Target, a PqqD family protein from an unclassified Raineyella: MRYRWPDRIGHVIEGERVIVALLPDGAPKALDGAGAAIWQLAEDGTAEEIAVELGTAYGVAAEDLLPAVREFCAELVDRGFLETA

Starting antibody Fv, numbered sequentially along each chain: VH: EVQLQQSGPELVKPGASVKMSCKASGYSITSHLLHWNKQSHGKSLEWIGYIIPLLNVTGYNHKFKGKATLTVDKSSSTAYMDVRTLTSEDSAVYYCGRREYKGLSYWGQGTTLTVSS VL: DVLMTQTPLSLPVSLGDQASISCRSSQTLVNSNGKNNIEWYLQKPGQSPKLLIYKASNRHSGVPDRFSGSGSGTDFTLKISRVEAEDLGVYYCFQGLPTPWTFGGGTKLEIK

Predicted complex (target, then binder):
Amino acid sequence: MRYRWPDRIGHVIEGERVIVALLPDGAPKALDGAGAAIWQLAEDGTAEEIAVELGTAYGVAAEDLLPAVREFCAELVDRGFLETA
Amino acid sequence: EVQLQQSGPELVKPGASVKMSCKASGYSITSHLLHWNKQSHGKSLEWIGYIIPLLNVTGYNHKFKGKATLTVDKSSSTAYMDVRTLTSEDSAVYYCGRREYKGLSYWGQGTTLTVSS
Amino acid sequence: DVLMTQTPLSLPVSLGDQASISCRSSQTLVNSNGKNNIEWYLQKPGQSPKLLIYKASNRHSGVPDRFSGSGSGTDFTLKISRVEAEDLGVYYCFQGLPTPWTFGGGTKLEIK
């Protein structure tokens, strides 16, 4: 399953946090730390690719992250901050 | 400001367990990787493990597996480390910290554990 | 486990001297994107470690430019061009991929 940002997504990067909103009227949502990293990596990618990149950044095996990355991405899709391709 | 405030010094007997705390302020404790390290007097640091609360992921140095347990209480913004079956070799300063992409940028002040018979 | 071997263990200097600290890893620290996963820390007495250098050569925010890191693969060096009193303490190299994360044994920078 490949993820992408919805066409109407807006975002602002403030240091290590990302504030996202569905334009024009969606309520903003702050993503921090691992959540911000996952959303940014999901601009165009699979959960497997995201887990590798996040694992490299944190020094953690991708296989230990993959179930949690899938679950978090599914939550973001459910909230409208990601789409499946 | 990001701060990590650790619990005070502990004096315990061999065979007991201890639970140390690390209270986070200035950020959401659930969104970042927390790490724990041990430093015996006059020696280098030894990584114990990490926890990523948002993802419900923990990892341990094999040397501490079964010895240390990492948890987070989201409601109090506090991370915990339990160390069991204490011996004199467990006497050390223990640090919690927050890992960034760029490295181990935030550290607590340390908790001194003394295991004495 | 990745072994991180630092030399020297103790480095006595006069203020204003150049200092050089070596760290050798038991395996390459180059990751898939070509970056060296090595960091340098300074720990002053009674304090937690402070990040100085990440990815072999990048200074952390607020670190003076007299600190520089270099090296690739398995051999890395931290240099201080002119030692100041605030630079005294124990320096550690560190690798953070793979697990377990490992530190070098430390190098004590002290006044002659």

All structures and binding outcomes here are computer predictions, not measurements.

## Mutant 1: VH 52

The first swap is VH Ile52Glu, in CDR-H2, where the isoleucine rests against target Tyr58. The mutant is predicted to underperform the starting design and is set aside. No reliable pose emerges, but a carboxylate probably makes a poor substitute for a hydrocarbon beside an aromatic ring.

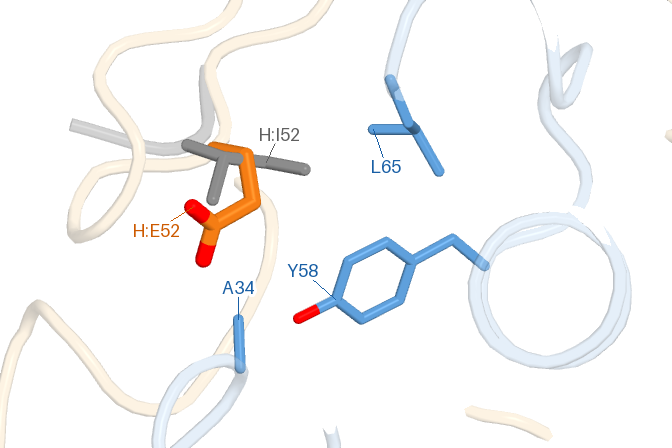
VH Ile52Glu near target Ala34, Tyr58 and Leu65, with the old side chain gray, the new one orange and target residues blue. Only one of the repeated predictions is pictured each time, with dashes for its possible hydrogen bonds; the text follows the consensus of the predictions, so the two can differ.

## Mutant 2: VH 99

VH Arg99Glu reverses a charge in CDR-H3. The arginine lies against target Tyr58 and hydrogen-bonds to its backbone. The computed verdict is a loss, so arginine stays. The pose is uncertain, though glutamate cannot donate that bond and may be repelled by this acidic target.

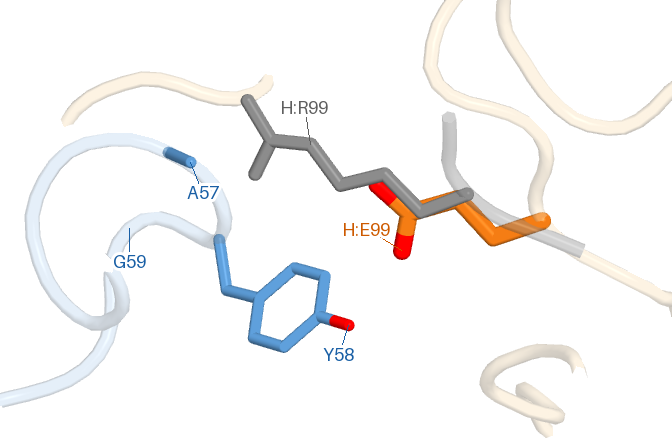
VH Arg99Glu beside target Ala57, Tyr58 and Gly59.

## Mutant 3: VH 52

VH Ile52Trp puts a large aromatic side chain in place of the isoleucine touching target Tyr58. The swap makes predicted binding stronger, and this mutant becomes the working design. Tryptophan reaches target Ala34, Leu54 and Leu65 as well as Tyr58, plausibly burying more nonpolar helix surface. VH Leu55 also meets target Ala34, and VH Arg99 moves its backbone bond from target Tyr58 to Ala57.

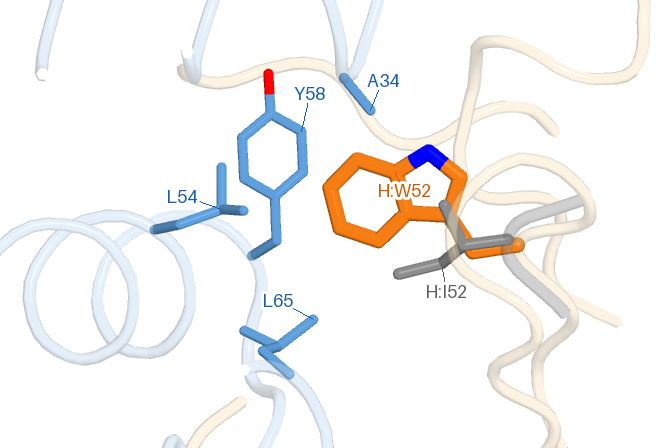
VH Ile52Trp among target Ala34, Leu54, Tyr58 and Leu65.

## Mutant 4: VH 50

VH Tyr50Thr shrinks a CDR-H2 residue that leans on Val60, in a target loop. With this swap, the binder is expected to grip far worse, and tyrosine is retained. The model finds no dependable pose; threonine is probably too short to cover the valine.

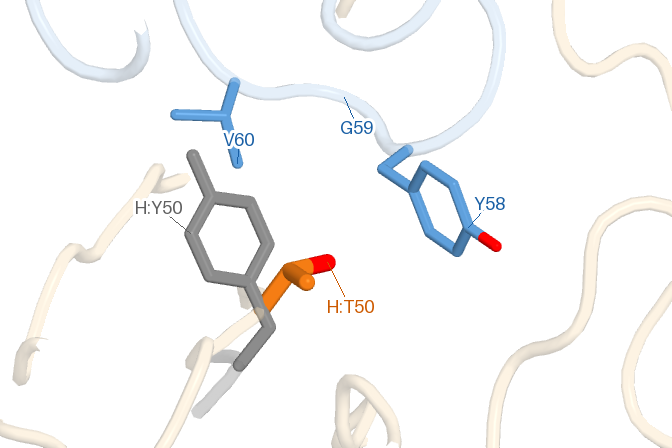
VH Tyr50Thr near target Tyr58, Gly59 and Val60.

## Mutant 5: VL 32

VL Ser32Arg lengthens a CDR-L1 residue that only grazes target Val52 and Thr56. Predicted binding is about equivalent, so the working design stands. Arginine settles against target Val52 without forming a salt bridge, and VH Arg99 bonds to target Tyr58 instead of Ala57. The added peripheral contact seems to count for little.

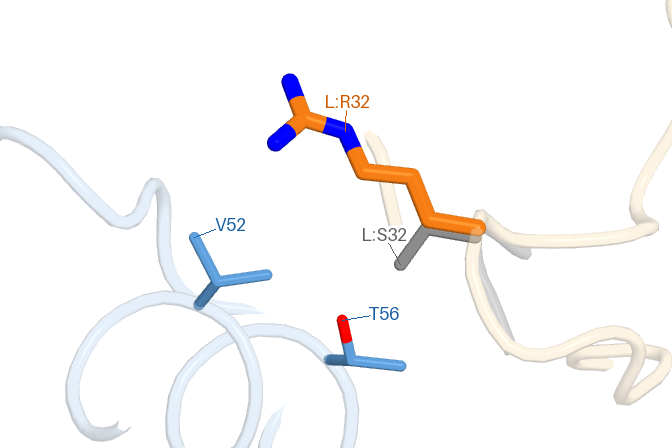
VL Ser32Arg beside target Val52 and Thr56.

## Mutant 6: VH 55

VH Leu55Asp replaces a CDR-H2 leucine nestled against Ala34 and Ala68 on the target's helices. The mutant falls far short of the working design in the prediction and is dropped. It has no trustworthy pose. Aspartate likely pays to shed its water here, with no compensation from the alanine methyl groups.

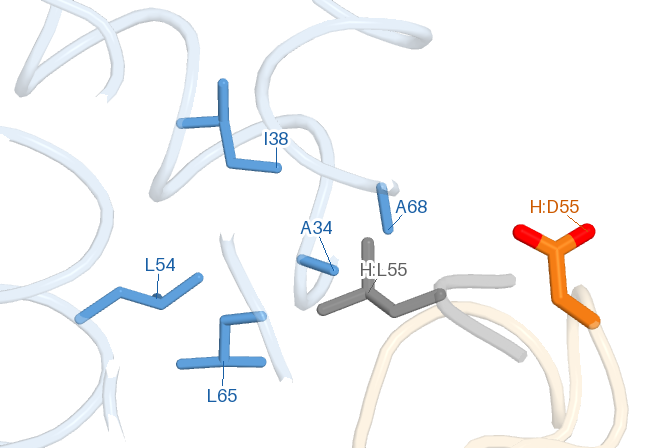
VH Leu55Asp, laid onto the earlier design's pose, near target Ala34, Ile38, Leu54, Leu65 and Ala68.

## Mutant 7: VH 55 and 57

This mutant pairs VH Leu55Asp with VH Val57Asn. The leucine contacts target Ala34 and Ala68, while the valine merely brushes target Val60, Asp64 and Leu65. The computed result is a large loss, and neither swap is kept. Again the pose is unresolved. The aspartate alone was enough for such a loss, so asparagine offers no evident rescue and its own effect is unknown.

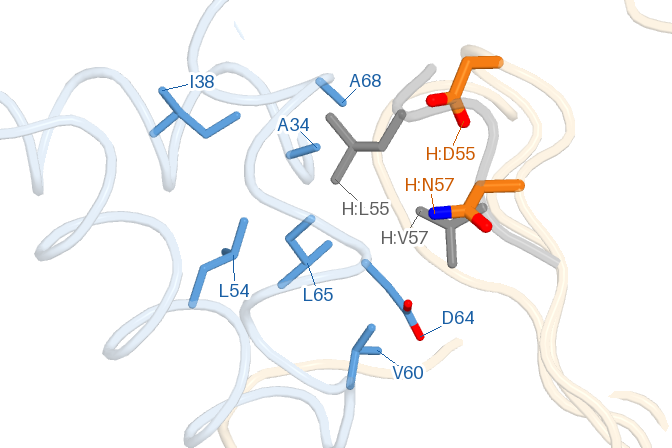
VH Leu55Asp and Val57Asn, laid onto the earlier design's pose, near target Ala34, Ile38, Leu54, Val60, Asp64, Leu65 and Ala68.

## Mutant 8: VH 31

VH Ser31Ala removes a hydroxyl from CDR-H1. The serine touches target Asp32 and makes a backbone-to-backbone hydrogen bond with target Ala34. Modelled binding strengthens, and alanine joins the working design. Both contacts persist, while VH Arg99 loses its bond to target Ala57. The contacts do not explain the gain, though the hydroxyl appears dispensable.

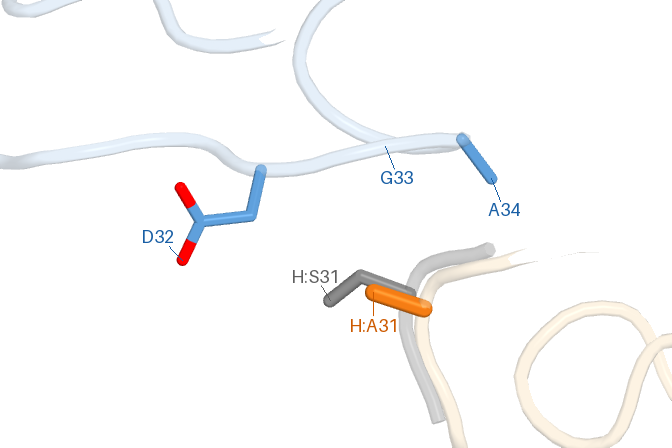
VH Ser31Ala beside target Asp32, Gly33 and Ala34.

## Mutant 9: VL 32

VL Ser32Arg is tried again, now with VH Ala31 present. The serine still skims target Val52 and Thr56. The predicted grip is about the same, and the swap is not adopted. Arginine again lies on target Val52, and VH Arg99 regains its bond to target Ala57, apparently with little net benefit.

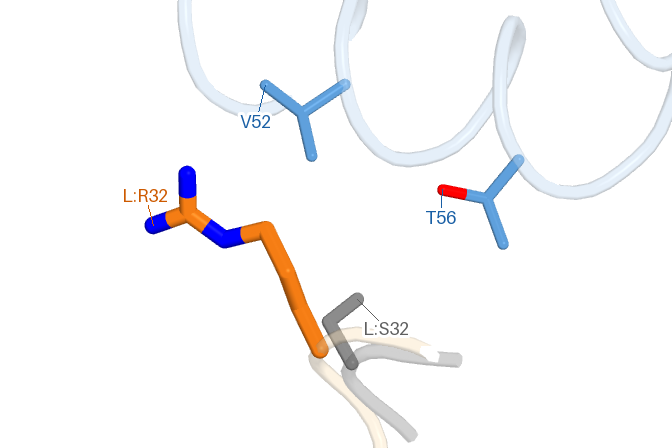
VL Ser32Arg near target Val52 and Thr56.

## Mutant 10: VH 100 and VL 97

VH Glu100Asp in CDR-H3 comes with VL Leu97Tyr in CDR-L3. The glutamate presses against the like-charged target Glu16, and the leucine touches target Gly59. The pair fares better in the model, and both swaps are carried forward.

Aspartate remains near target Glu16 but no longer presses on it, and VH Arg98 gains a salt bridge to that glutamate. Tyrosine covers target Val60 as well as Gly59. Eased repulsion and broader packing are both plausible causes, and this mutant cannot separate them.

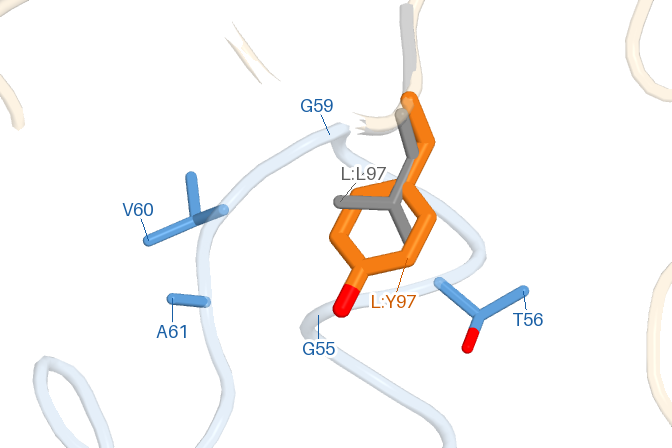
VL Leu97Tyr near target Gly55, Thr56, Gly59, Val60 and Ala61.

## Mutant 11: VH 101, VL 32 and VL 33

Three swaps arrive together: VH Tyr101Phe, VL Ser32Arg and VL Asn33His. The CDR-H3 tyrosine rests on target Tyr58, while neither CDR-L1 residue has a steady contact. The mutant is predicted to outperform the working design and replaces it.

Phenylalanine contacts target Gly33, Ala37, Ala57 and Tyr58, a largely nonpolar site that may suit a ring without a hydroxyl. Arginine lies along target Val52 and Thr56 and forms a salt bridge with Glu53, to which the new histidine also hydrogen-bonds. Nearby, VH His32 trades its bond to target Asp32 for bonds to Glu16 and Tyr58. The credit belongs to the set, since arginine alone was neutral earlier and the other swaps are not isolated.

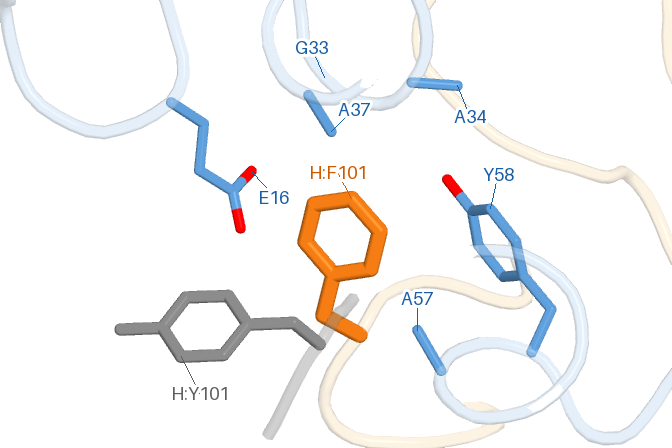
VH Tyr101Phe among target Glu16, Gly33, Ala34, Ala37, Ala57 and Tyr58.

## Mutant 12: VH 52

VH Trp52Ile restores the original residue where tryptophan spans target Ala34, Leu54, Tyr58 and Leu65. The computed verdict is a gain, so isoleucine returns to the working design. It only grazes target Leu65, and VH Arg99 stops packing against target Tyr58, so the contacts do not account for the improvement. Perhaps tryptophan's bulk is less useful now that VH Phe101 occupies neighboring surface. A swap that helps in one background can merit retesting in another.

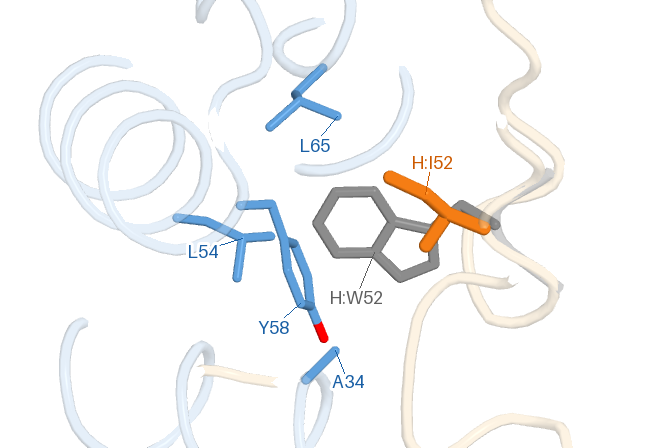
VH Trp52Ile among target Ala34, Leu54, Tyr58 and Leu65.

## Mutant 13: VH 50

VH Tyr50Ala removes the ring that covers target Val60. Predicted binding becomes much weaker, and the swap is rejected. Alanine holds no steady contact. Elsewhere, VH Leu55 leaves target Phe72 and VH His32 loses its bond to target Tyr58, although VH Ile52 and Val57 gain some packing. The ring may therefore help seat the surrounding loops.

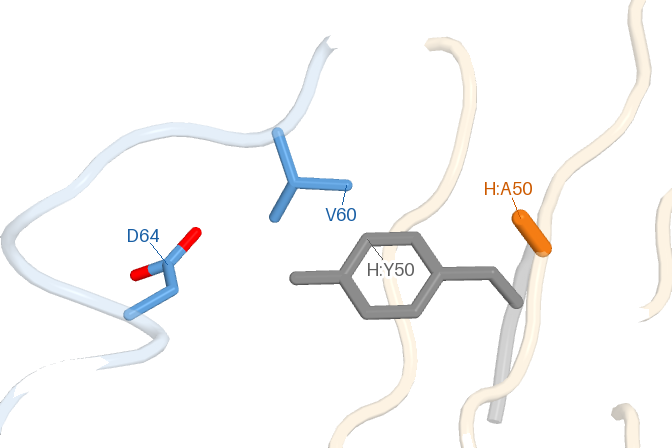
VH Tyr50Ala near target Val60 and Asp64.

## Mutant 14: VH 32, VH 99 and VL 97

This mutant combines VH His32Arg, VH Arg99Asn and VL Tyr97Ser. The CDR-H1 histidine bonds to target Glu16 and Tyr58 and touches Gly33. The arginine bonds to the target Tyr58 backbone, and the tyrosine lies on target Gly59. The modelled grip is far worse, and all three swaps are discarded.

The new arginine forms a salt bridge with target Glu16 and serine still touches Gly59, but asparagine finds no steady partner. VH Ala31 loses its backbone bond, and VH Phe101 withdraws from target Gly33 and Ala37. The salt bridge seems unable to offset these losses, though no single swap can be blamed.

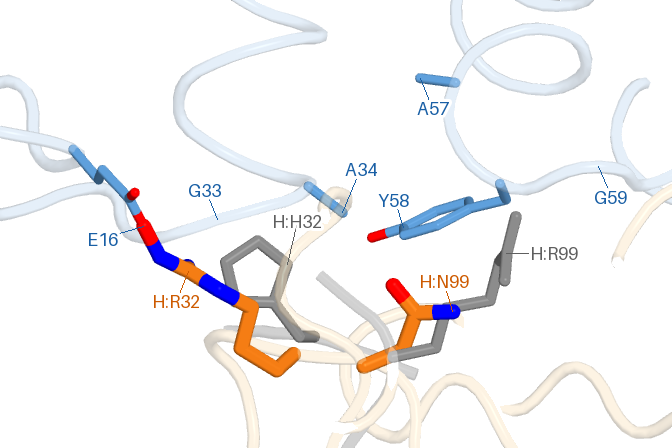
VH His32Arg and Arg99Asn near target Glu16, Gly33, Ala34, Ala57, Tyr58 and Gly59.

## Mutant 15: VH 50

VH Tyr50Ser keeps a hydroxyl but gives up the ring on target Val60. The prediction is far worse, so tyrosine stays. Serine makes no lasting contact, VH His32 loses its bonds to target Glu16 and Tyr58, and VH Leu55 leaves target Phe72. Taken with threonine and alanine, this suggests that the position needs the ring's size and reach.

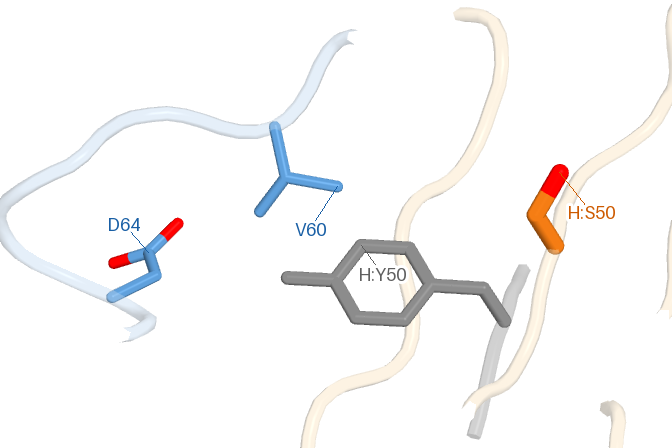
VH Tyr50Ser near target Val60 and Asp64.

## Mutant 16: VH 100

VH Asp100Trp enlarges a residue that lightly brushes target Ala57 and Tyr58. The mutant is predicted to underperform by a wide margin and is set aside. Tryptophan does reach target Glu16, Gly33 and Tyr58, but VH Phe101 loses target Gly33 and VH His32 loses its bond to Tyr58. The large ring probably crowds neighbors that were already well placed.

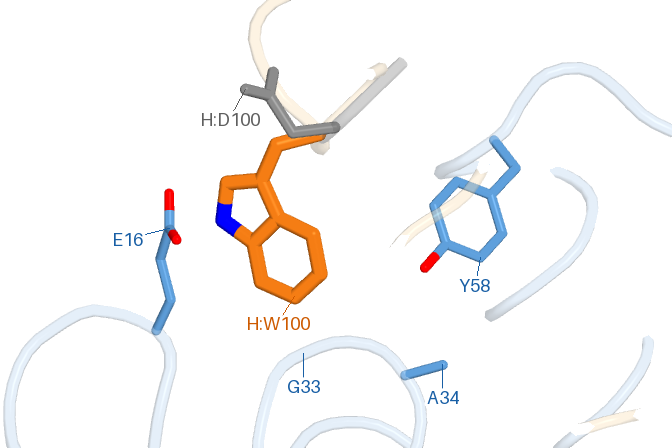
VH Asp100Trp among target Glu16, Gly33, Ala34 and Tyr58.

## Mutant 17: VH 99

VH Arg99Gln puts a neutral donor in place of the arginine bonded to the target Tyr58 backbone. The computed verdict is a loss, and arginine remains. Glutamine preserves the bond and VL Trp101 gains contact with target Val60, so the contacts leave the loss unexplained. Arginine's charge or length may matter, which would also fit the glutamate and asparagine mutants.

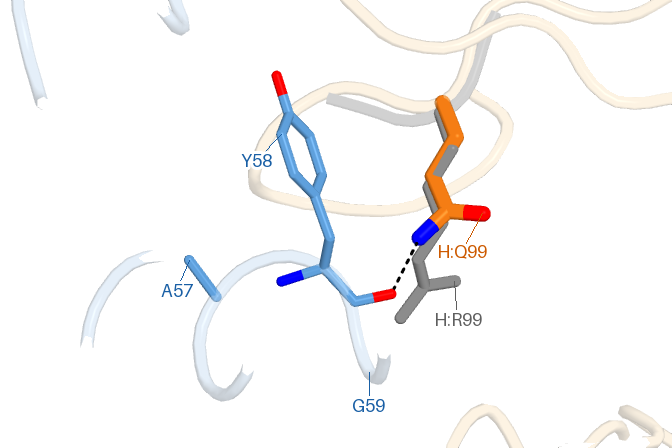
VH Arg99Gln beside target Ala57, Tyr58 and Gly59.

## Mutant 18: VH 55

VH Leu55His introduces a polar ring where leucine now contacts target Ala68 and Phe72. The swap makes predicted binding much weaker and is not kept. The pose shifts, with histidine touching target Pro67 and hydrogen-bonding to Glu71. VH Leu54 loses target Ala34 and Phe72, and VH His32 loses its bond to target Glu16. As with aspartate, polarity seems ill suited to this hydrophobic patch.

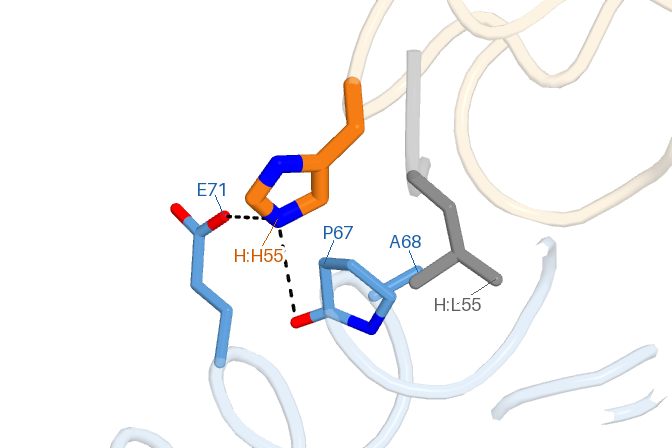
VH Leu55His near target Pro67, Ala68 and Glu71, with the old binder laid onto the new pose.

## The resulting design

The best design overall is mutant 12: VH: EVQLQQSGPELVKPGASVKMSCKASGYSITAHLLHWNKQSHGKSLEWIGYIIPLLNVTGYNHKFKGKATLTVDKSSSTAYMDVRTLTSEDSAVYYCGRRDFKGLSYWGQGTTLTVSS VL: DVLMTQTPLSLPVSLGDQASISCRSSQTLVNRHGKNNIEWYLQKPGQSPKLLIYKASNRHSGVPDRFSGSGSGTDFTLKISRVEAEDLGVYYCFQGYPTPWTFGGGTKLEIK

It carries VH Ser31Ala, Glu100Asp and Tyr101Phe, with VL Ser32Arg, Asn33His and Leu97Tyr. Its predicted binding is far better than the starting design's, and its interface is modelled with confidence.

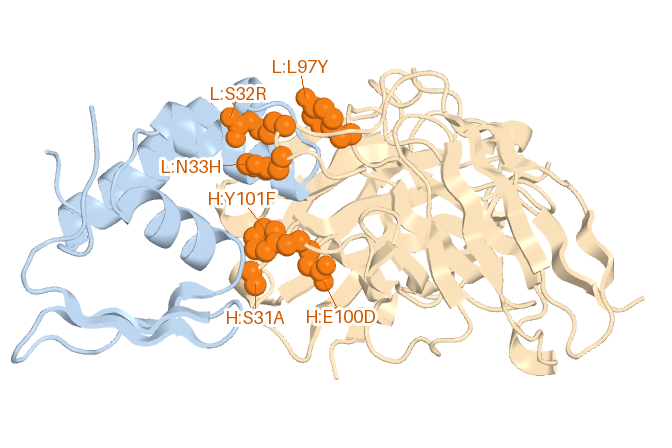
The whole final complex, with the target pale blue, the binder pale orange and side chains that differ from the start as orange spheres.

## What this target wants

The predictions favor nonpolar cover for the target's helices and adjoining loop. That means a large ring at VH Tyr50 over target Val60, and leucines at VH 54 and 55 against target Ala34, Ala68 and Phe72. VH Leu33 and Phe101 both meet target Tyr58. VH 52 suits a hydrophobic residue whose best size depends on the background.

The favored polar contacts include backbone bonds from VH Ala31 to target Ala34, VH Arg99 to target Tyr58, and VL Trp101 to target Gly59, which VL Tyr97 also covers. VH His32 bonds to target Glu16 and Tyr58. VL Arg32 and His33 engage target Glu53, although their benefit appears only in combination with VH Phe101.

The predictions disfavor small residues at VH 50, glutamate at VH 52, polar or charged residues at VH 55, tryptophan at VH 100, and acidic or neutral replacements for VH Arg99. They tend to reward new contacts only when the neighboring residues keep their hold.